Student: The target is MIF4G domain-containing protein B-like from Clupeocephala, possibly just one domain of it: MRLHSVQNCSELFEHLTVSFELSNVIVDQSLKDQIFSREAGRICYTIIQAEAKQTNGNVFRRNLLNRLQQKFKAREETRKRSTQEWVCLVSFICNIFDYLKVKNCLLF

The starting binder is a nanobody, numbered sequentially along its chain: QVQLVESGGGLVQAGGSLRLSCAASGFTSRIYIMAWYRQAPGKEREWVAAIILLVSEPKYADSVKGRFTISRDNAKNTVYLQMNSLKPEDTAVYYCYVLSYGLYWGQGTQVTVSA

A model of the two together, with the target as the first chain:
């Protein structure tokens, strides 16, 4: 059905858009709010698990990890520029690794 | 103007129930997360429950599973926390938060559960 196919494509496109947007918003806000940065790993893990159950279920994880790699590479510049942002970055990365590493330990 | 209006806190006896609400208004961007956190005196803040846009089922902390229910009014950006079988250990300030383009925290509502 052409109308049905257009609705399904629109829903898929919106889902991919939201996945990309949410990964960006979480990273950005985790670097600005120290309370959120300590908890964002659980949120990211939850989204990754839900995403993995769906077709094309890696947009959030891929963009999240790409953004984290970029922030990690720039960590010394961040440390020099902003102690607050540095603390947020460390808390965020450590929190995510606690959640992802525990799961991945079963694979190693 | 972005507003988070929390209500429903108070004093209740152990075994009782309370229903918290958080009405979110003034948002011009998509709301991705509506959630509850709590902080007891002298303790770190802990999450309680969340509704996440990309996640079909609400999520709960282990300490409240089966007793608390988070829900959302689909017609409004309002999130509720139904708290049943309350224990003195649930005594805390409960904070609503919303993740949209920015992160927004409510001012909190006190829940006190007496023995």
């Amino acid at each position: 059905m052409r109308l049905h196919s257009v609705q399904n494509c629109s829903e898929l496109f919106e889902h991919l858009t939201v996945s990309f947007e949410l990964s960006n918003v979480i990273v950005d806000q985790s670097l600005k709010d120290q309370i959120f940065s300590r908890e964002a790993g659980r949120i990211c893990y939850t989204i990754i698990q839900a995403e993995a159950k769906q077709t094309n279920g890696n947009v959030f994880r891929r963009n999240l990890l790409n953004r984290l790699q970029q922030k990690f590479k720039a960590r010394e510049e961040t440390r020099k520029r902003s102690t607050q942002e540095w603390v947020c970055l460390v808390s965020f990365i450590c929190n995510i690794f606690d959640y992802l590493k525990v799961k991945n330990c079963l694979l190693f | 103007q972005v507003q988070l209006v929390e209500s429903g806190g108070g004093l209740v006896q152990a075994g009782g129930s309370l229903r918290l609400s958080c009405a979110a208004s003034g948002f011009t961007s998509r709301i991705y997360i509506m959630a509850w956190y709590r902080q007891a005196p002298g303790k770190e803040r802990e999450w309680v429950a969340a509704i996440i846009l990309l996640v079909s089922e609400p999520k709960y902390a282990d300490s409240v599973k089966g007793r608390f229910t988070i829900s959302r009014d689909n017609a409004k950006n309002t999130v509720y926390l139904q708290m049943n079988s309350l224990k003195p250990e649930d005594t805390a300030v409960y904070y609503c938060y919303v993740l949209s383009y920015g992160l927004y925290w409510g001012q909190g509502t006190q829940v006190t559960v007496s023995a």

Where does it sit?

Tutor: On a helical surface, with hydrophobic target residues such as V18, L22, F36, I43 and I47 among charged ones such as E14, E21 and R38. Structures and outcomes here all come from prediction, with nothing measured.

Student: What does I33->T + L53->M + L54->Y do? Binder I33 touches target I43, L53 touches V18, and L54 lies against V18, S19, L22 and I47.

Tutor: The modelled interface deteriorates sharply. M53 keeps V18 and Y54 hydrogen-bonds to target H15 and S19, but T33 has no steady partner. Lost hydrophobic packing may outweigh the new bonds.

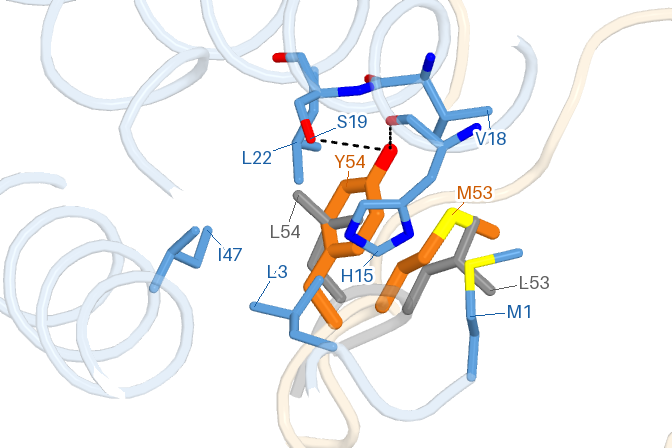
L54->Y and L53->M near target H15, V18 and S19, with old side chains gray, new ones orange and target residues blue. These views use one predicted model apiece and draw its polar contacts as dashes; the text counts only contacts that most of the models share.

Student: And I33->V + L54->R + L103->A? Binder L103 rests on target Q29, D33 and F36.

Tutor: This is predicted to destabilize the complex greatly. No reliable placement emerges, so contacts cannot explain why.

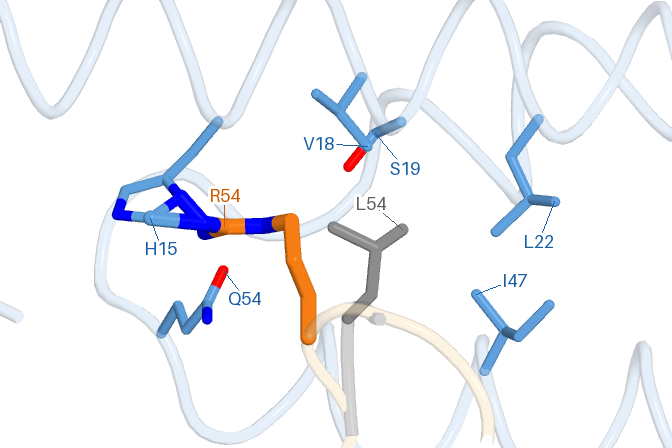
L54->R near target V18, S19 and L22.

Student: Binder R30 forms salt bridges with target E14 and E21, V55 touches T46, I47 and A50, and L99 touches V25 and Q29. What about R30->Y + V55->I + L99->I?

Tutor: The modelled interface is much poorer and its geometry uncertain. Tyrosine cannot form those salt bridges, which may contribute.

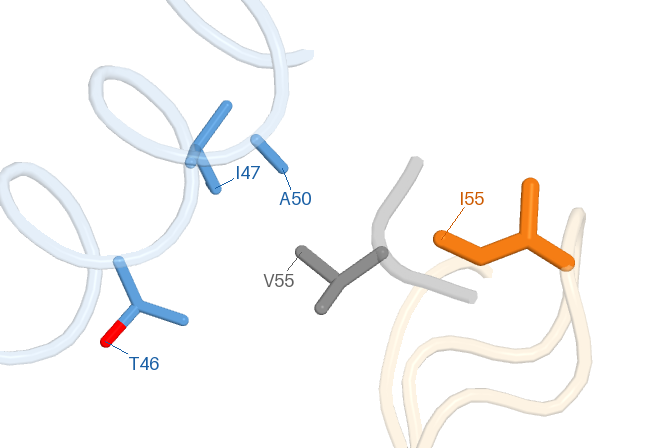
V55->I, laid onto the earlier design's pose, near target T46, I47 and A50.

Student: How does L99->Y + S100->I + L103->F fare? These CDR3 residues lie along target V25 to F36, with S100 only grazing V25.

Tutor: It is predicted to be far less stable, without a dependable pose. All three side chains grow, so crowding is plausible.

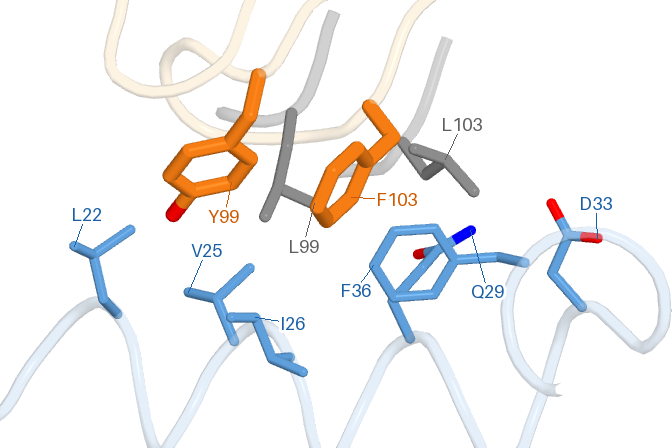
L99->Y and L103->F near target V25, Q29 and F36.

Student: What about R30->Y + Y97->V + L99->Y, where binder Y97 leans on target F36?

Tutor: The modelled interface deteriorates badly, and the nanobody's position is unclear. Removing both a positive charge and an aromatic contact could be costly.

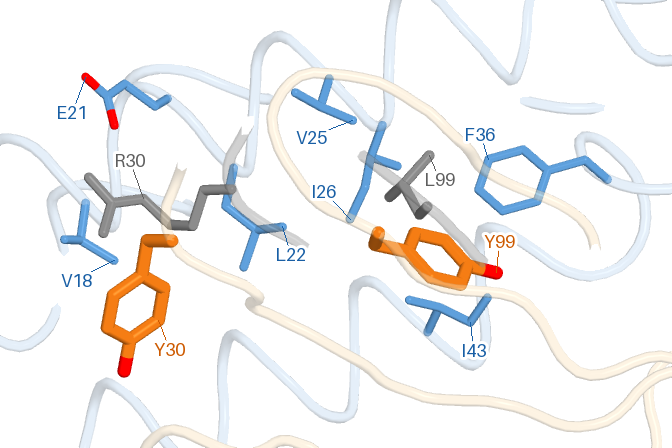
L99->Y and R30->Y near target E21, V25 and I26.

Student: And R30->K + L99->F + L103->A, at the residues facing target E21, V25 and F36?

Tutor: A large destabilization is predicted, again with no trustworthy pose. Every mutant replacing binder L99 has gone this way, hinting that leucine fits there, though it never changes alone.

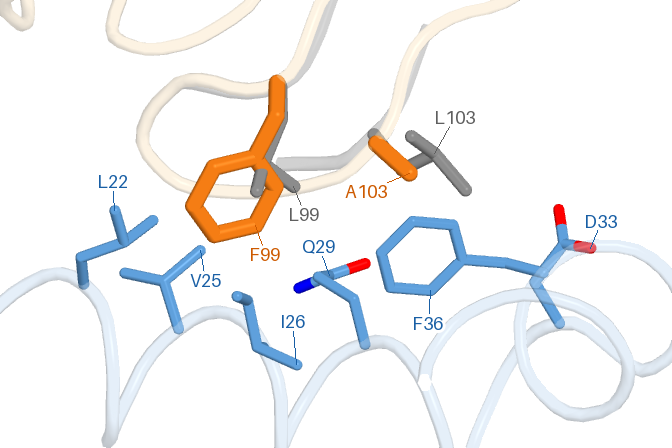
L99->F and L103->A, laid onto the earlier design's pose, near target V25, Q29 and F36.

Student: What does L54->N + K59->A + G102->D do? Binder L54 packs near target V18, K59 touches T46, and G102 brushes Q29.

Tutor: The modelled interface improves, and this becomes the working design. N54 hydrogen-bonds to target H15 and S19, A59 keeps T46, and D102 only skims Q29 and K32. Binder I52 also reaches target L22. Asparagine may suit this polar edge, but the three mutations cannot be separated.

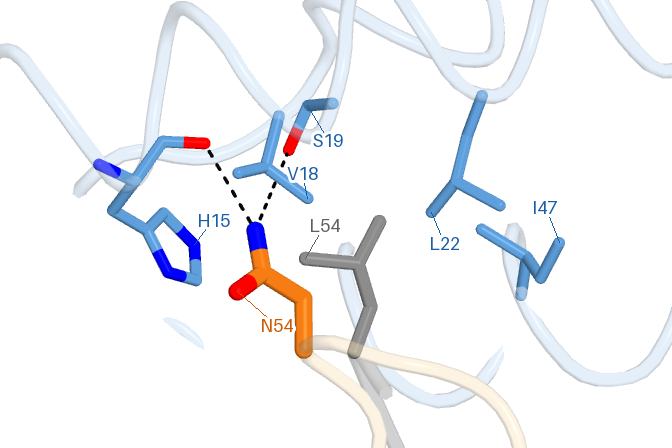
L54->N near target H15, V18 and S19.

Student: From there, what about L53->Q + N54->S + L103->M, at the contacts with target V18, H15 and F36?

Tutor: It is predicted to destabilize the complex considerably. Q53 keeps V18, but S54 loses the hydrogen bonds, M103 loses F36, and binder I52 leaves target L22 and T46. Looser packing is a likely contributor.

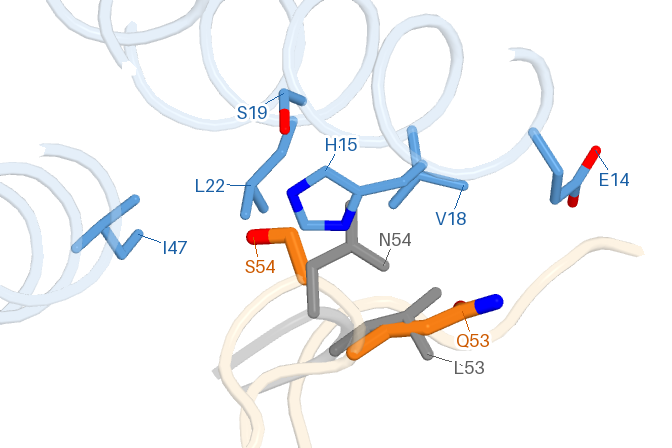
N54->S and L53->Q near target H15, V18 and S19.

Student: And I33->F + I52->L + N54->T? Binder I33 now touches target L22 and I43, I52 touches L22, T46 and I47, and N54 bonds to H15 and S19.

Tutor: The modelled interface deteriorates steeply, leaving no credible arrangement. Both isoleucine replacements are hydrophobic, so shape may matter too.

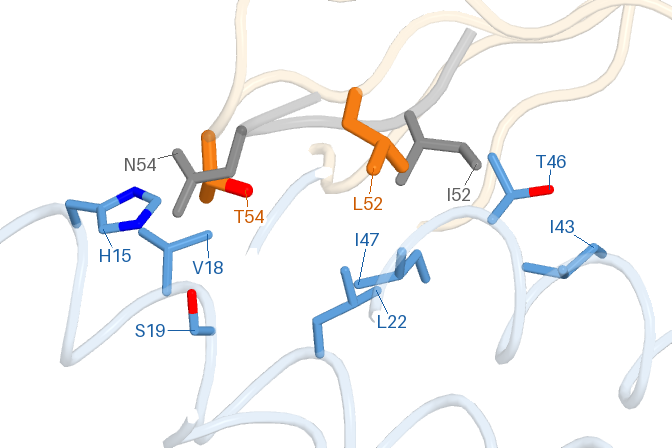
N54->T and I52->L near target S19, L22 and I47.

Student: What of R30->K + N54->P + D102->R, changing the partners of target E14 and E21, of H15 and S19, and, loosely, of K32?

Tutor: Predicted stability falls a long way. K30 bridges only to E21, P54 touches only V18, and R102 grazes Q29. The bridge from binder E44 to target R38 also goes. Proline may distort CDR2, and arginine may be unwelcome near target K32.

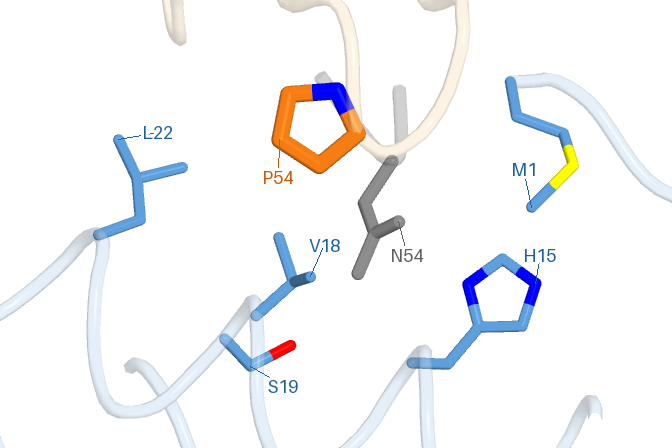
N54->P near target H15, V18 and S19.

Student: How about R30->K + N54->G + L103->A? The old residues hold target E14 and E21, H15 and S19, and Q29, D33 and F36, respectively.

Tutor: This is predicted to stabilize the complex and becomes the working design. K30 keeps both salt bridges, G54 hardly meets the target, and A103 retains only Q29. Elsewhere, binder R45 and W47 gain backbone hydrogen bonds to target R38 and E39, and binder I52 gains target I43. Perhaps smaller side chains let the nanobody settle differently. K30 and A103 also appear in poor mutants, so context matters.

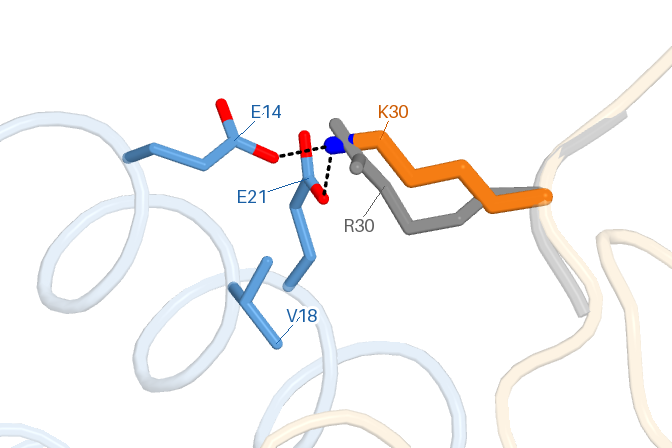
R30->K near target E14, V18 and E21.

Student: What does L53->E + L99->H + A103->Q do to that design? Those positions touch target V18, V25 and Q29.

Tutor: The modelled interface worsens greatly, with no convincing pose. Polar groups are probably poor partners for the two target valines.

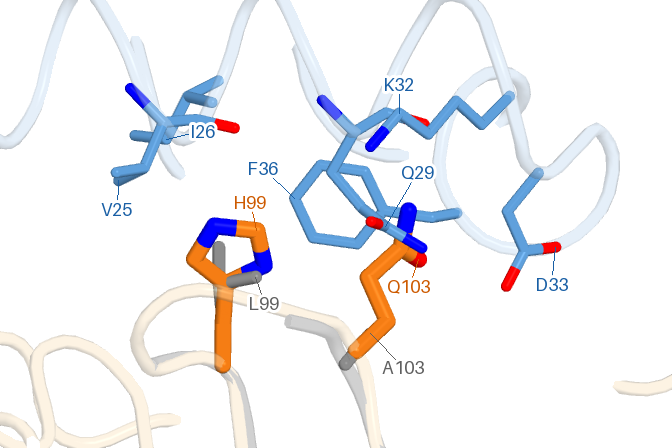
L99->H and A103->Q, laid onto the earlier design's pose, near target V25, Q29 and F36.

Student: And I52->V + G54->A + V55->I? Binder I52 spans target L22, I43, T46 and I47, G54 skims H15, and V55 touches I47 and A50.

Tutor: These modest changes are predicted to destabilize the complex severely. V52 and I55 each keep only I47, while A54 brushes V18. Binder I33 trades target I43 for L22. The shorter valine probably underfills the hydrophobic patch.

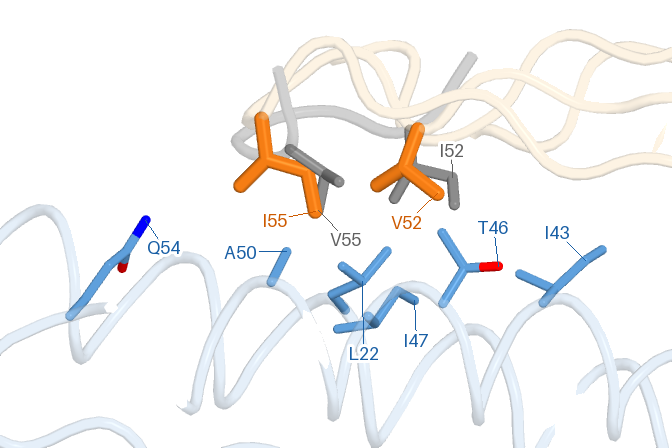
I52->V and V55->I near target I43, I47 and A50.

Student: What about L53->K + V55->T + Y97->I, which face target V18, I47 and F36?

Tutor: The modelled interface deteriorates heavily. K53 keeps V18, but T55 holds only target A50 and I97 has no lasting contact. A new salt bridge from binder D102 to target K32 apparently cannot offset the lost packing.

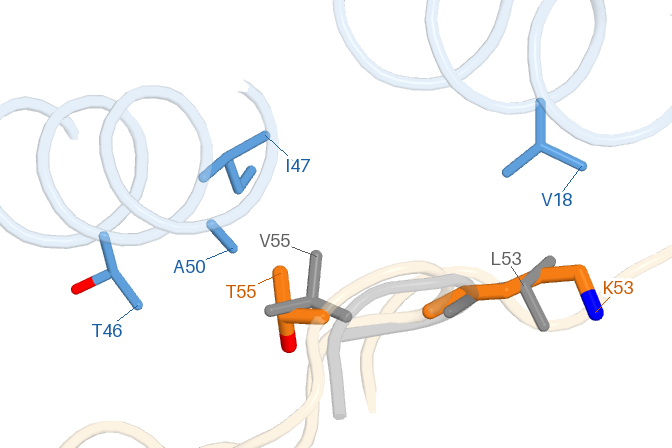
V55->T and L53->K near target V18, I47 and A50.

Student: And K30->S + L53->Y + V55->T, with binder K30 bridging target E14 and E21, and the others on V18 and I47?

Tutor: A much less stable complex is predicted. Y53 and T55 keep their partners, but S30 finds none. Losing the charge pairs is a likely cause, though binder I52 also leaves target L22.

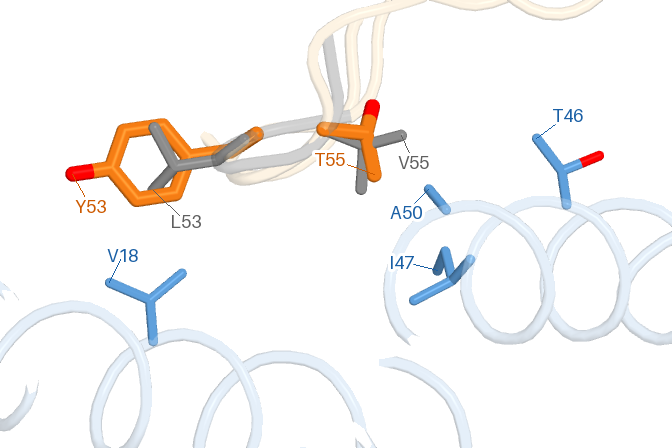
V55->T and L53->Y near target V18, I47 and A50.

Student: How does K30->Y + L53->Q + V55->F fare at those same contacts?

Tutor: The modelled interface deteriorates markedly. Y30 forms no salt bridge, and it and Q53 merely graze V18. F55 extends to target E51, while binder I33 and I52 both lose target I43. The ring may displace CDR2, compounding the lost charge.

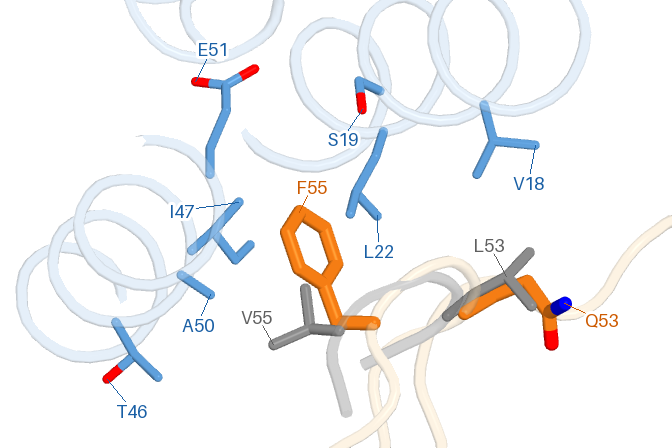
V55->F and L53->Q near target V18, I47 and E51.

Student: Which design comes out best?

Tutor: The one carrying R30->K + L54->G + K59->A + G102->D + L103->A, whose interface is confidently predicted and improves on the start: QVQLVESGGGLVQAGGSLRLSCAASGFTSKIYIMAWYRQAPGKEREWVAAIILGVSEPAYADSVKGRFTISRDNAKNTVYLQMNSLKPEDTAVYYCYVLSYDAYWGQGTQVTVSA

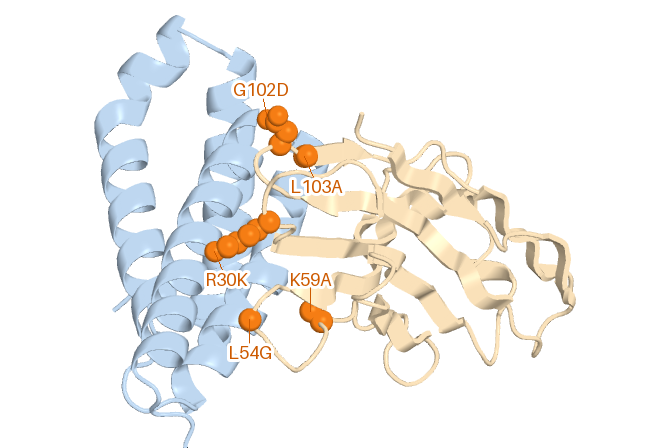
The final complex, with the target pale blue, the binder pale orange and side chains differing from the start as orange spheres.

Student: So what does this target want?

Tutor: The predictions favor a positive residue at binder position 30 for target E14 and E21, and hydrophobic side chains of the original shapes across the middle: binder I33 and I52 around target I43, L53 on V18, V55 on I47, Y97 on F36 and L99 on V25. They also retain framework contacts, including binder E44 with target R38 and W105 with D33.

Binder position 103 can shrink to alanine, and 54 accepts asparagine or glycine, although other small residues there appear only in poorer mutants. The predictions argue against removing the charge at 30, shortening 52, replacing the ring at 97, or putting bulkier or polar residues at 53, 55 and 99. Since mutations always come in groups, each preference remains an inference.